The binder, a nanobody, covers a largely helical surface of a YdhG-like domain-containing protein from Bacteroidota, where charged side chains mingle with aromatic and aliphatic ones. All structures and binding effects described here come from computation, not experiment.

Target sequence: MIVNYNEAYNQGMRMNTTISSFAEYLQNIPEESKPKLLELMAIIKEAVPQAEEGISYGIPTYKYLGGLVAVGATKKHVAFYVMSNSVLNHFENQLIGMDYATGTIRFKFDGVLPKNLIQEIVKIRVEDNEYIYSQRKTKKK

Starting nanobody: QVQLVESGGGLVQPGRSLRLSCAASGYDLGKFYTAWYRQAPGKQRELVASIFKDGSTNYADSVKGRFTISRDNGKNTVYLQMNSLKPEDTAVYYCNVRRINYWGQGTQVTVSS

Folding the sequences together gives this model.
């Protein structure tokens, strides 16, 4: 059965899946979201300059020994995809009053990004990936 | 078996210093993120300071410039040097190893005239 990709939100998905770079993604999101998304990208780049930048599932994705974090923009917010509920649970007290759920933190276009928290999260994700990678190599023996 | 032992708490006057220690056995603190938390009566537990595998550190705004987290890999121990102590620093201080979700028993710090 063939899915109709011209349905309302599926057009957004189709456009996202043809995007191949951060720069191209930025050309295809709402103008009002661009300053905040660029700010978020800069914060992440500073913390993990060694991460590979690419597009996965139509959104900007940072990779280091696997998927690390991702970012994106919607009509309502900029999203920071942490890819770990364990990390968000660890920071639950620092997340009080913030909009977050299921491995994701959402930022309004006009808010202030919590730079130190974002960078601490990214660095822990690096350490988690390093640990998981080391365990997989040990088990393959 | 993993063990974390916090020590170094006590009763001190405002303006004085204390050094907390978190000694580990059965687990290498030098290879993982470790943090100091504190909990005052009736308050939520809050992150105070953290140290990463690469030795970089982060601090809560309320303690920046006064507290220093450090690690001695030879002793498998993480420290919290607390200078210029204030009554607001009164709390039970906990060492946490996030990777294994392990908490020490806590050490009481009381800052009072």
């Amino acid at each position: 059965m063939i899915v109709n990709y011209n349905e309302a939100y599926n057009q957004g998905m189709r456009m996202n899946t043809t995007i191949s770079s951060f720069a191209e993604y930025l050309q295809n999101i709402p103008e009002e979201s661009k300053p905040k998304l660029l700010e978020l990208m800069a914060i992440i780049k500073e913390a993990v300059p060694q991460a590979e930048e690419g597009i996965s599932y139509g959104i900007p994705t940072y990779k280091y020994l696997g998927g690390l974090v991702a970012v994106g923009a919607t009509k309502k917010h900029v999203a920071f995809y942490v890819m770990s509920n364990s990390v968000l649970n660890h920071f639950e007290n620092q997340l009080i009053g913030m909009d977050y759920a299921t491995g994701t933190i959402r930022f309004k276009f006009d808010g202030v990004l919590p730079k130190n928290l974002i960078q601490e999260i990214v660095k822990i994700r690096v350490e988690d990936n390093e640990y998981i990678y080391s365990q997989r190599k040990t088990k393959k023996k | 078996q993993v063990q974390l032992v916090e020590s170094g708490g006590g009763l001190v006057q405002p303006g004085r210093s204390l050094r907390l220690s978190c000694a580990a056995s059965g687990y290498d603190l030098g290879k993982f993120y470790t943090a100091w938390y504190r909990q005052a009566p009736g308050k939520q537990r809050e992150l105070v300071a953290s140290i990463f595998k690469d030795g970089s550190t982060n601090y809560a705004d309320s303690v920046k410039g006064r507290f220093t987290i450090s690690r001695d890999n030879g002793k498998n121990t993480v420290y919290l040097q607390m200078n210029s102590l204030k009554p607001e620093d009164t709390a039970v201080y906990y060492c946490n190893v996030r990777r294994i979700n392990y908490w020490g028993q806590g050490t009481q710090v009381t800052v009072s005239s």

Residues are numbered sequentially along each chain, not by an antibody scheme. Every replacement is made in the binder and judged against the template, the best design so far.

## Round 1

How does Phe52Ala, in CDR2, affect the starting design?

Prediction: Affinity is expected to fall sharply. Phe52 lies against target Glu120, Lys123 and Ile124, and with alanine no reliable complex emerges. A methyl group probably cannot cover that patch.

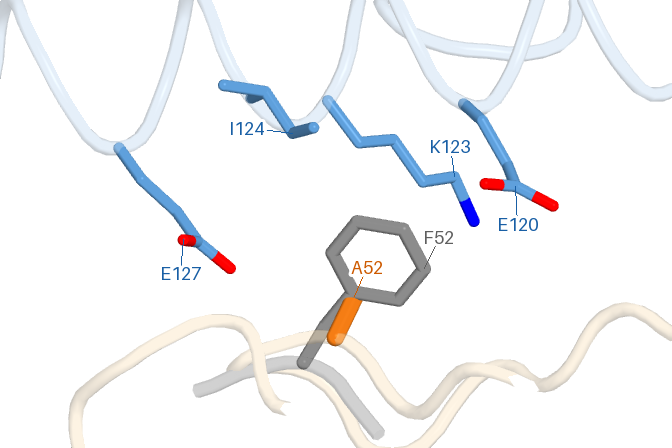
Phe52Ala near target Glu120, Lys123 and Ile124, with the old side chain gray, the new one orange and target residues blue. Here and below, any dashes link polar atoms that lie close in one sampled model; some don't hold up in repeat predictions, and the text doesn't count them.

## Round 2

What does Asn96Arg do at the base of CDR3?

Prediction: Computed affinity is essentially unchanged, so Asn96 stays. Asparagine only grazes target His90, whereas arginine rests against it and hydrogen-bonds to its backbone. Binder Tyr37 loses its own His90 contacts, perhaps cancelling the gain.

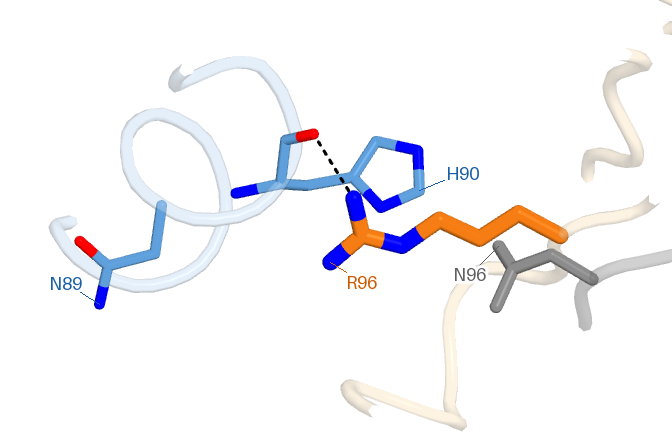
Asn96Arg beside target Asn89 and His90.

## Round 3

How does Ser50Asn fare in CDR2?

Prediction: The calculation favors it, and Asn50 enters the template. Both side chains hydrogen-bond to target Glu120, but the longer amide may do so with better geometry. Binder Leu47 also gains contact with target Phe91, while binder Tyr33 lets go of Glu120.

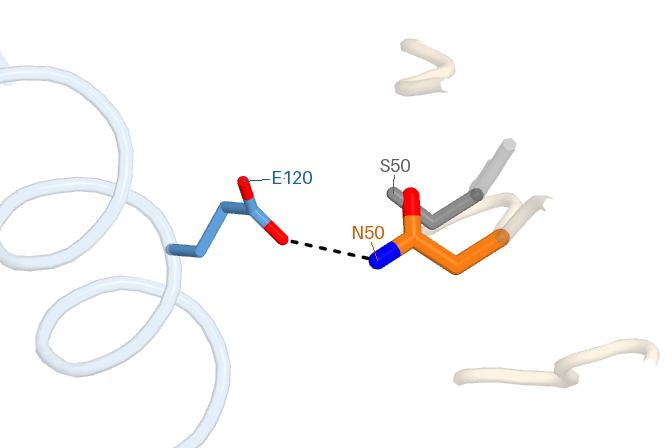
Ser50Asn beside target Glu120.

## Round 4

What follows from Arg99Gln in CDR3?

Prediction: Modelled affinity hardly moves, and Arg99 remains. A salt bridge to target Asp128 becomes a hydrogen bond, while contact with target Tyr131 persists and binder Ile100 joins it. The positive charge appears dispensable.

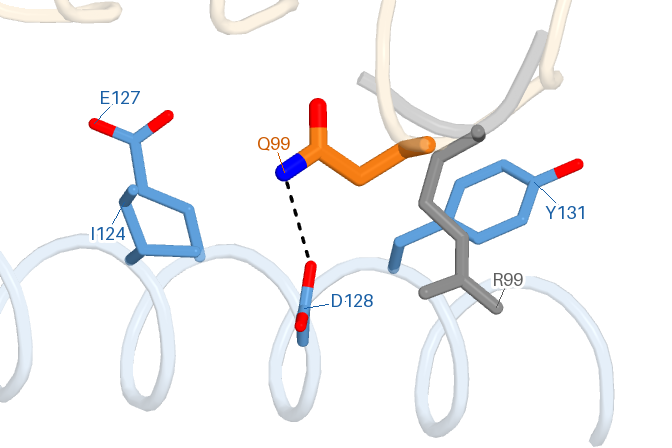
Arg99Gln with target Asp128 and Tyr131.

## Round 5

And Arg99Lys, at the same position?

Prediction: Predicted affinity is lower. Lysine keeps both the salt bridge to target Asp128 and the contact with Tyr131, so local contacts do not explain the drop. Elsewhere, binder Asp54 loses a salt bridge to target Lys123, which may contribute.

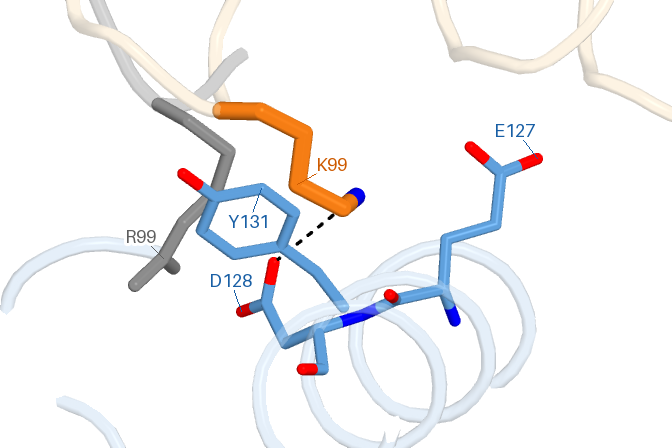
Arg99Lys with target Asp128 and Tyr131.

## Round 6

What is the effect of Tyr33Ile in CDR1?

Prediction: It is strongly disfavored by the calculation. Tyr33 hydrogen-bonds to target His90 and nestles against His90 and Ile124, while its backbone bonds to Glu127. Isoleucine yields no dependable binding mode, possibly for lack of reach.

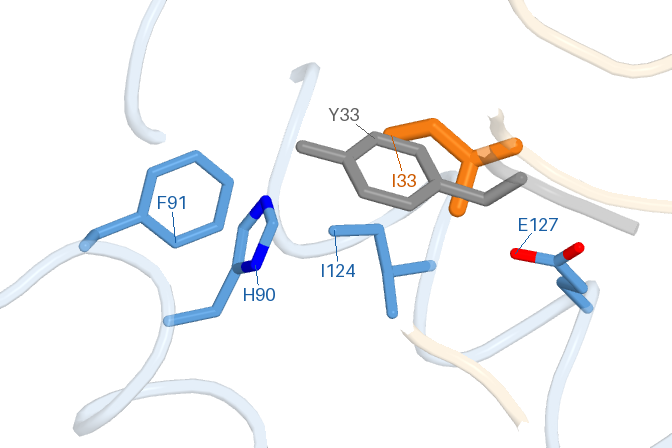
Tyr33Ile among target His90, Ile124 and Glu127.

## Round 7

How does Tyr33Val compare with the template?

Prediction: Computed affinity is far lower, and the binder finds no convincing placement. Valine, also short and branched, presumably cannot fill the space tyrosine occupies between target His90 and Ile124.

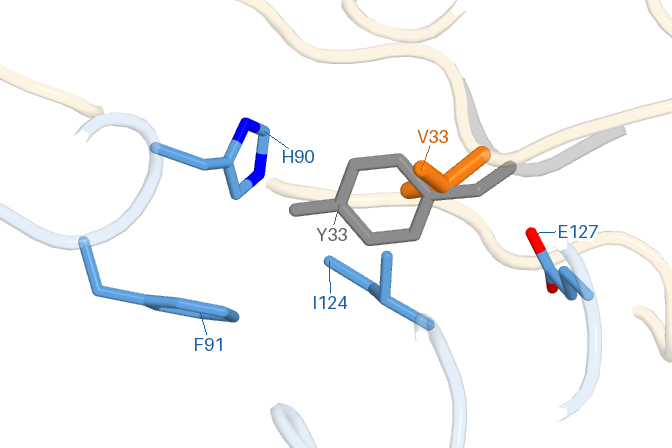
Tyr33Val among target His90, Ile124 and Glu127.

## Round 8

What happens with Arg98Tyr in CDR3?

Prediction: It is expected to enhance affinity and joins the template. Arginine hydrogen-bonds to target Ser86, touches Ile124 and forms a salt bridge with Asp128. Tyrosine gives up that bridge but settles against Ser86, Val87, His90 and Ile124, suggesting that this partly nonpolar site suits a ring better than a charge.

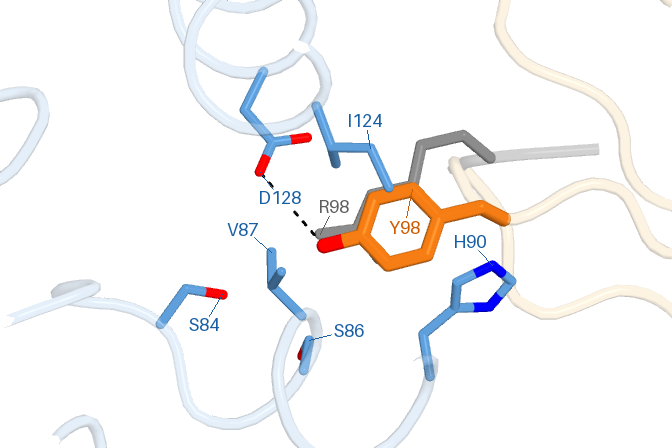
Arg98Tyr among target Ser86, Val87, His90, Ile124 and Asp128.

## Round 9

How do Phe52Asn in CDR2 and Tyr98Phe in CDR3 fare together?

Prediction: The pair is heavily disfavored by the calculation, and no credible complex forms. One replacement removes the ring covering target Glu120, Lys123 and Ile124, and the other removes a hydroxyl near Ser86 and Val87. Round 1 casts suspicion on Phe52Asn, but the effects cannot be separated.

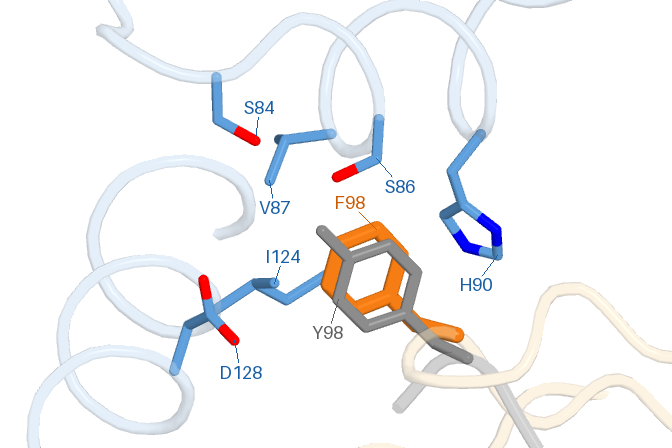
Tyr98Phe near target Ser86, Val87, His90 and Ile124.

## Round 10

What does Asp54Ser do in CDR2?

Prediction: It is expected to reduce affinity. Asp54 only brushes target Lys123 in this template, and serine makes no lasting contact. Losing a negative charge near that lysine may be the cost.

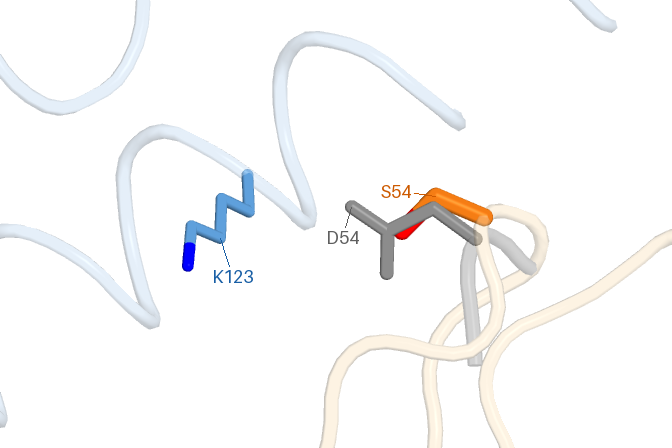
Asp54Ser near target Lys123.

## Round 11

What comes of Phe52Val in CDR2?

Prediction: Predicted affinity is much lower, with no trustworthy arrangement of the two chains. Valine is hydrophobic but probably too small to span target Glu120, Lys123 and Ile124 as the ring does.

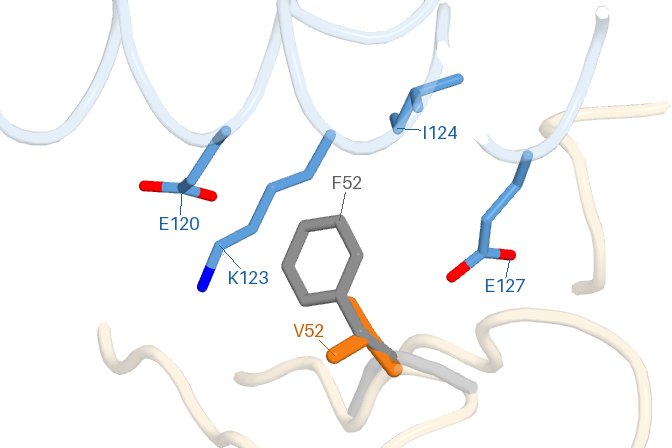
Phe52Val, overlaid on the earlier design's pose, with target Glu120, Lys123 and Ile124.

## Round 12

How does Tyr33Ile fare now that the template carries Asn50 and Tyr98?

Prediction: The calculation again strongly disfavors it and gives no reliable complex. The newer residues apparently cannot make up for tyrosine's hold on target His90 and Ile124.

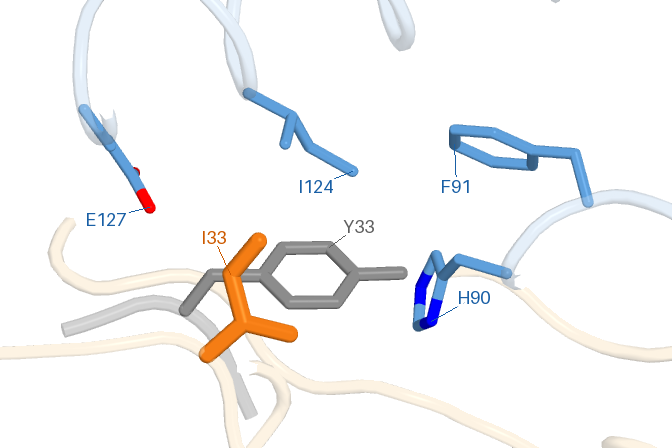
Tyr33Ile with target His90, Ile124 and Glu127.

## Round 13

What is the effect of Asn58Gln in CDR2?

Prediction: A large reduction in affinity is expected. Both residues touch target Glu120, but only asparagine hydrogen-bonds to target Asn116. The extra methylene likely misplaces the amide, though one lost bond may not explain so large a drop.

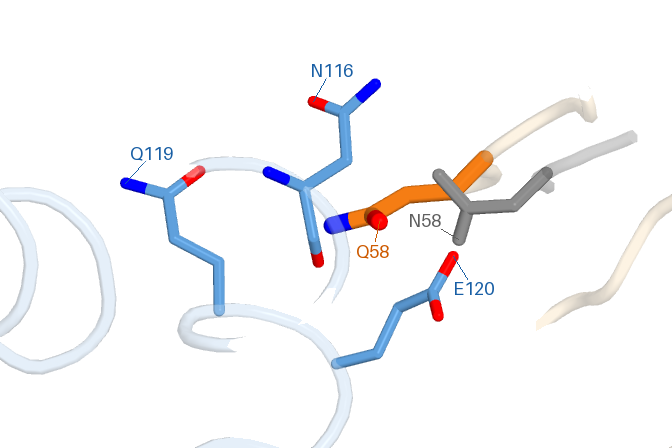
Asn58Gln near target Asn116 and Glu120.

## Round 14

Where does Asn50Arg leave the design?

Prediction: Modelled affinity is far lower. Arginine turns the hydrogen bond with target Glu120 into a salt bridge and reaches Phe91, but binder Tyr37 loses its bond to the target His90 backbone, and other contacts shift. Its bulk may unsettle a site that accommodates serine or asparagine.

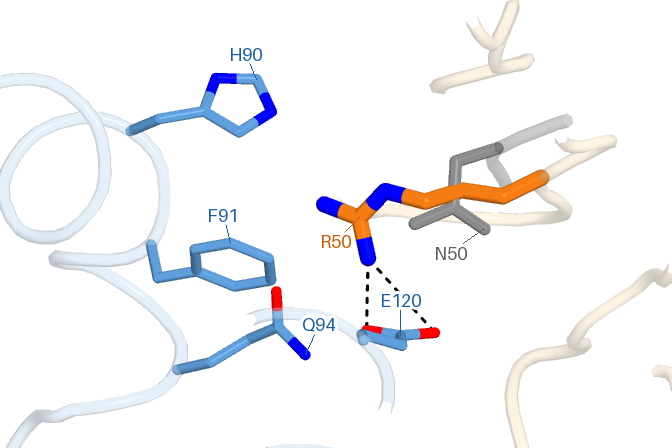
Asn50Arg among target His90, Phe91 and Glu120.

## Round 15

What does Arg99Gln do with Tyr98 next door?

Prediction: Predicted affinity is higher, and Gln99 is carried forward. Glutamine again trades the salt bridge to target Asp128 for a hydrogen bond, and it lies along Glu127 and Tyr131. Binder Tyr98 gains a bond to the target Val87 backbone, so the difference from round 4 may come from this neighbor.

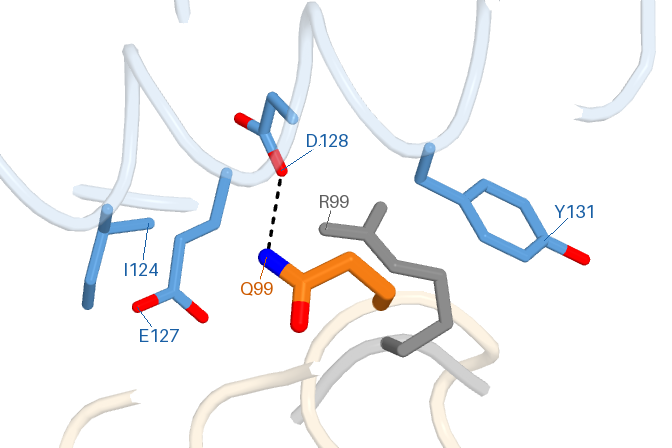
Arg99Gln with target Glu127, Asp128 and Tyr131.

## Round 16

How does Tyr33Arg fare in CDR1?

Prediction: The calculation shows no clear preference, and Tyr33 is kept. Arginine loses target His90 but retains the Ile124 contact and the backbone bond to Glu127. Its length may let it stand in for the ring, helped by new framework contacts with target Asn93.

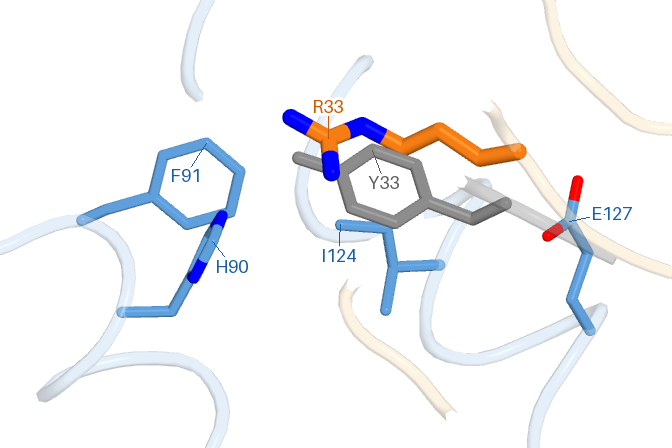
Tyr33Arg among target His90, Ile124 and Glu127.

## Round 17

And Tyr33Ala?

Prediction: It is expected to reduce affinity greatly. The backbone bond to target Glu127 survives, but the side-chain contacts with His90 and Ile124 vanish, and binder Tyr37 also loses contacts with His90. Across the variants at position 33, reach seems to matter most.

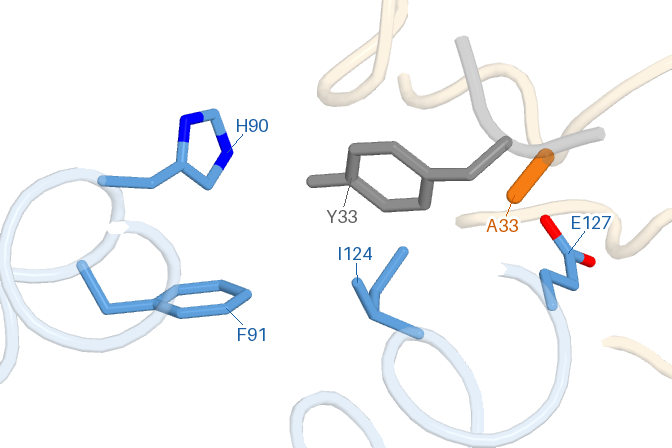
Tyr33Ala among target His90, Ile124 and Glu127.

## Round 18

What do Phe32Ile in CDR1 and Ile100Met in CDR3 do together?

Prediction: The pair is favored by the calculation and enters the template. Both positions still touch target Tyr131, although Ile32 lacks phenylalanine's contact with Glu130. Elsewhere, binder Leu47 meets target His90 and binder Lys53 rests against Glu127. Aliphatic chains may fit well around the Tyr131 ring, but neither replacement can be credited alone.

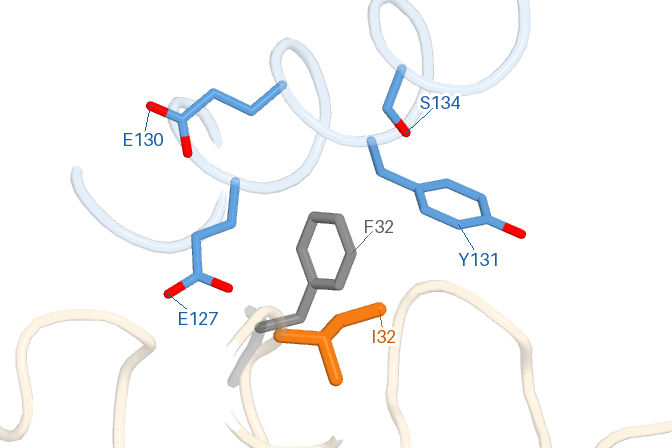
Phe32Ile near target Glu127, Glu130 and Tyr131.

## What this target wants

The best design carries Phe32Ile, Ser50Asn, Arg98Tyr, Arg99Gln and Ile100Met. Its modelled interface is confident, and its predicted affinity is far higher than the starting design's.

Final nanobody: QVQLVESGGGLVQPGRSLRLSCAASGYDLGKIYTAWYRQAPGKQRELVANIFKDGSTNYADSVKGRFTISRDNGKNTVYLQMNSLKPEDTAVYYCNVYQMNYWGQGTQVTVSS

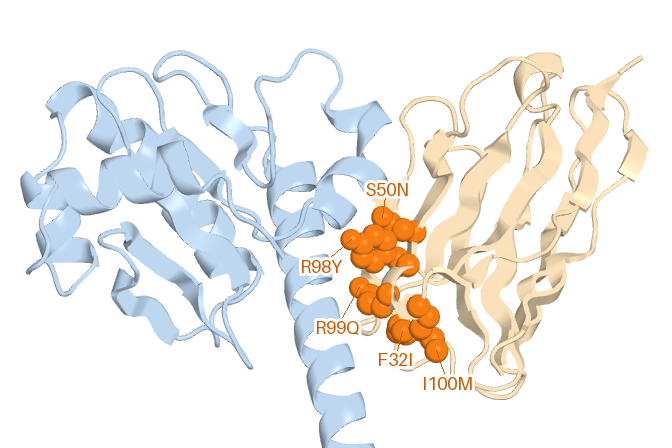
The final complex, with the target pale blue, the binder pale orange and side chains that differ from the start as orange spheres.

The predictions favor large side chains around target Ile124 and His90. Binder Phe52 covers Glu120, Lys123 and Ile124, Tyr98 spans Ser86, Val87, His90 and Ile124, and position 33 needs a long residue, with tyrosine and arginine comparable. Framework Tyr37 and Leu47 add further contacts with His90.

Around this core, they favor polar groups of the right length: binder Asn50 for target Glu120, Asn58 for Asn116, Asp54 for Lys123 and, alongside Tyr98, Gln99 for Asp128. Binder Ile32 and Met100 are favored as a pair against target Tyr131.

The calculations argue against short side chains at binder positions 33 and 52, longer replacements for Asn50 and Asn58, serine at 54 and lysine at 99. Matching the target's acids with positive charges is no dependable guide, since neutral residues ultimately come out ahead of arginine at positions 50, 98 and 99.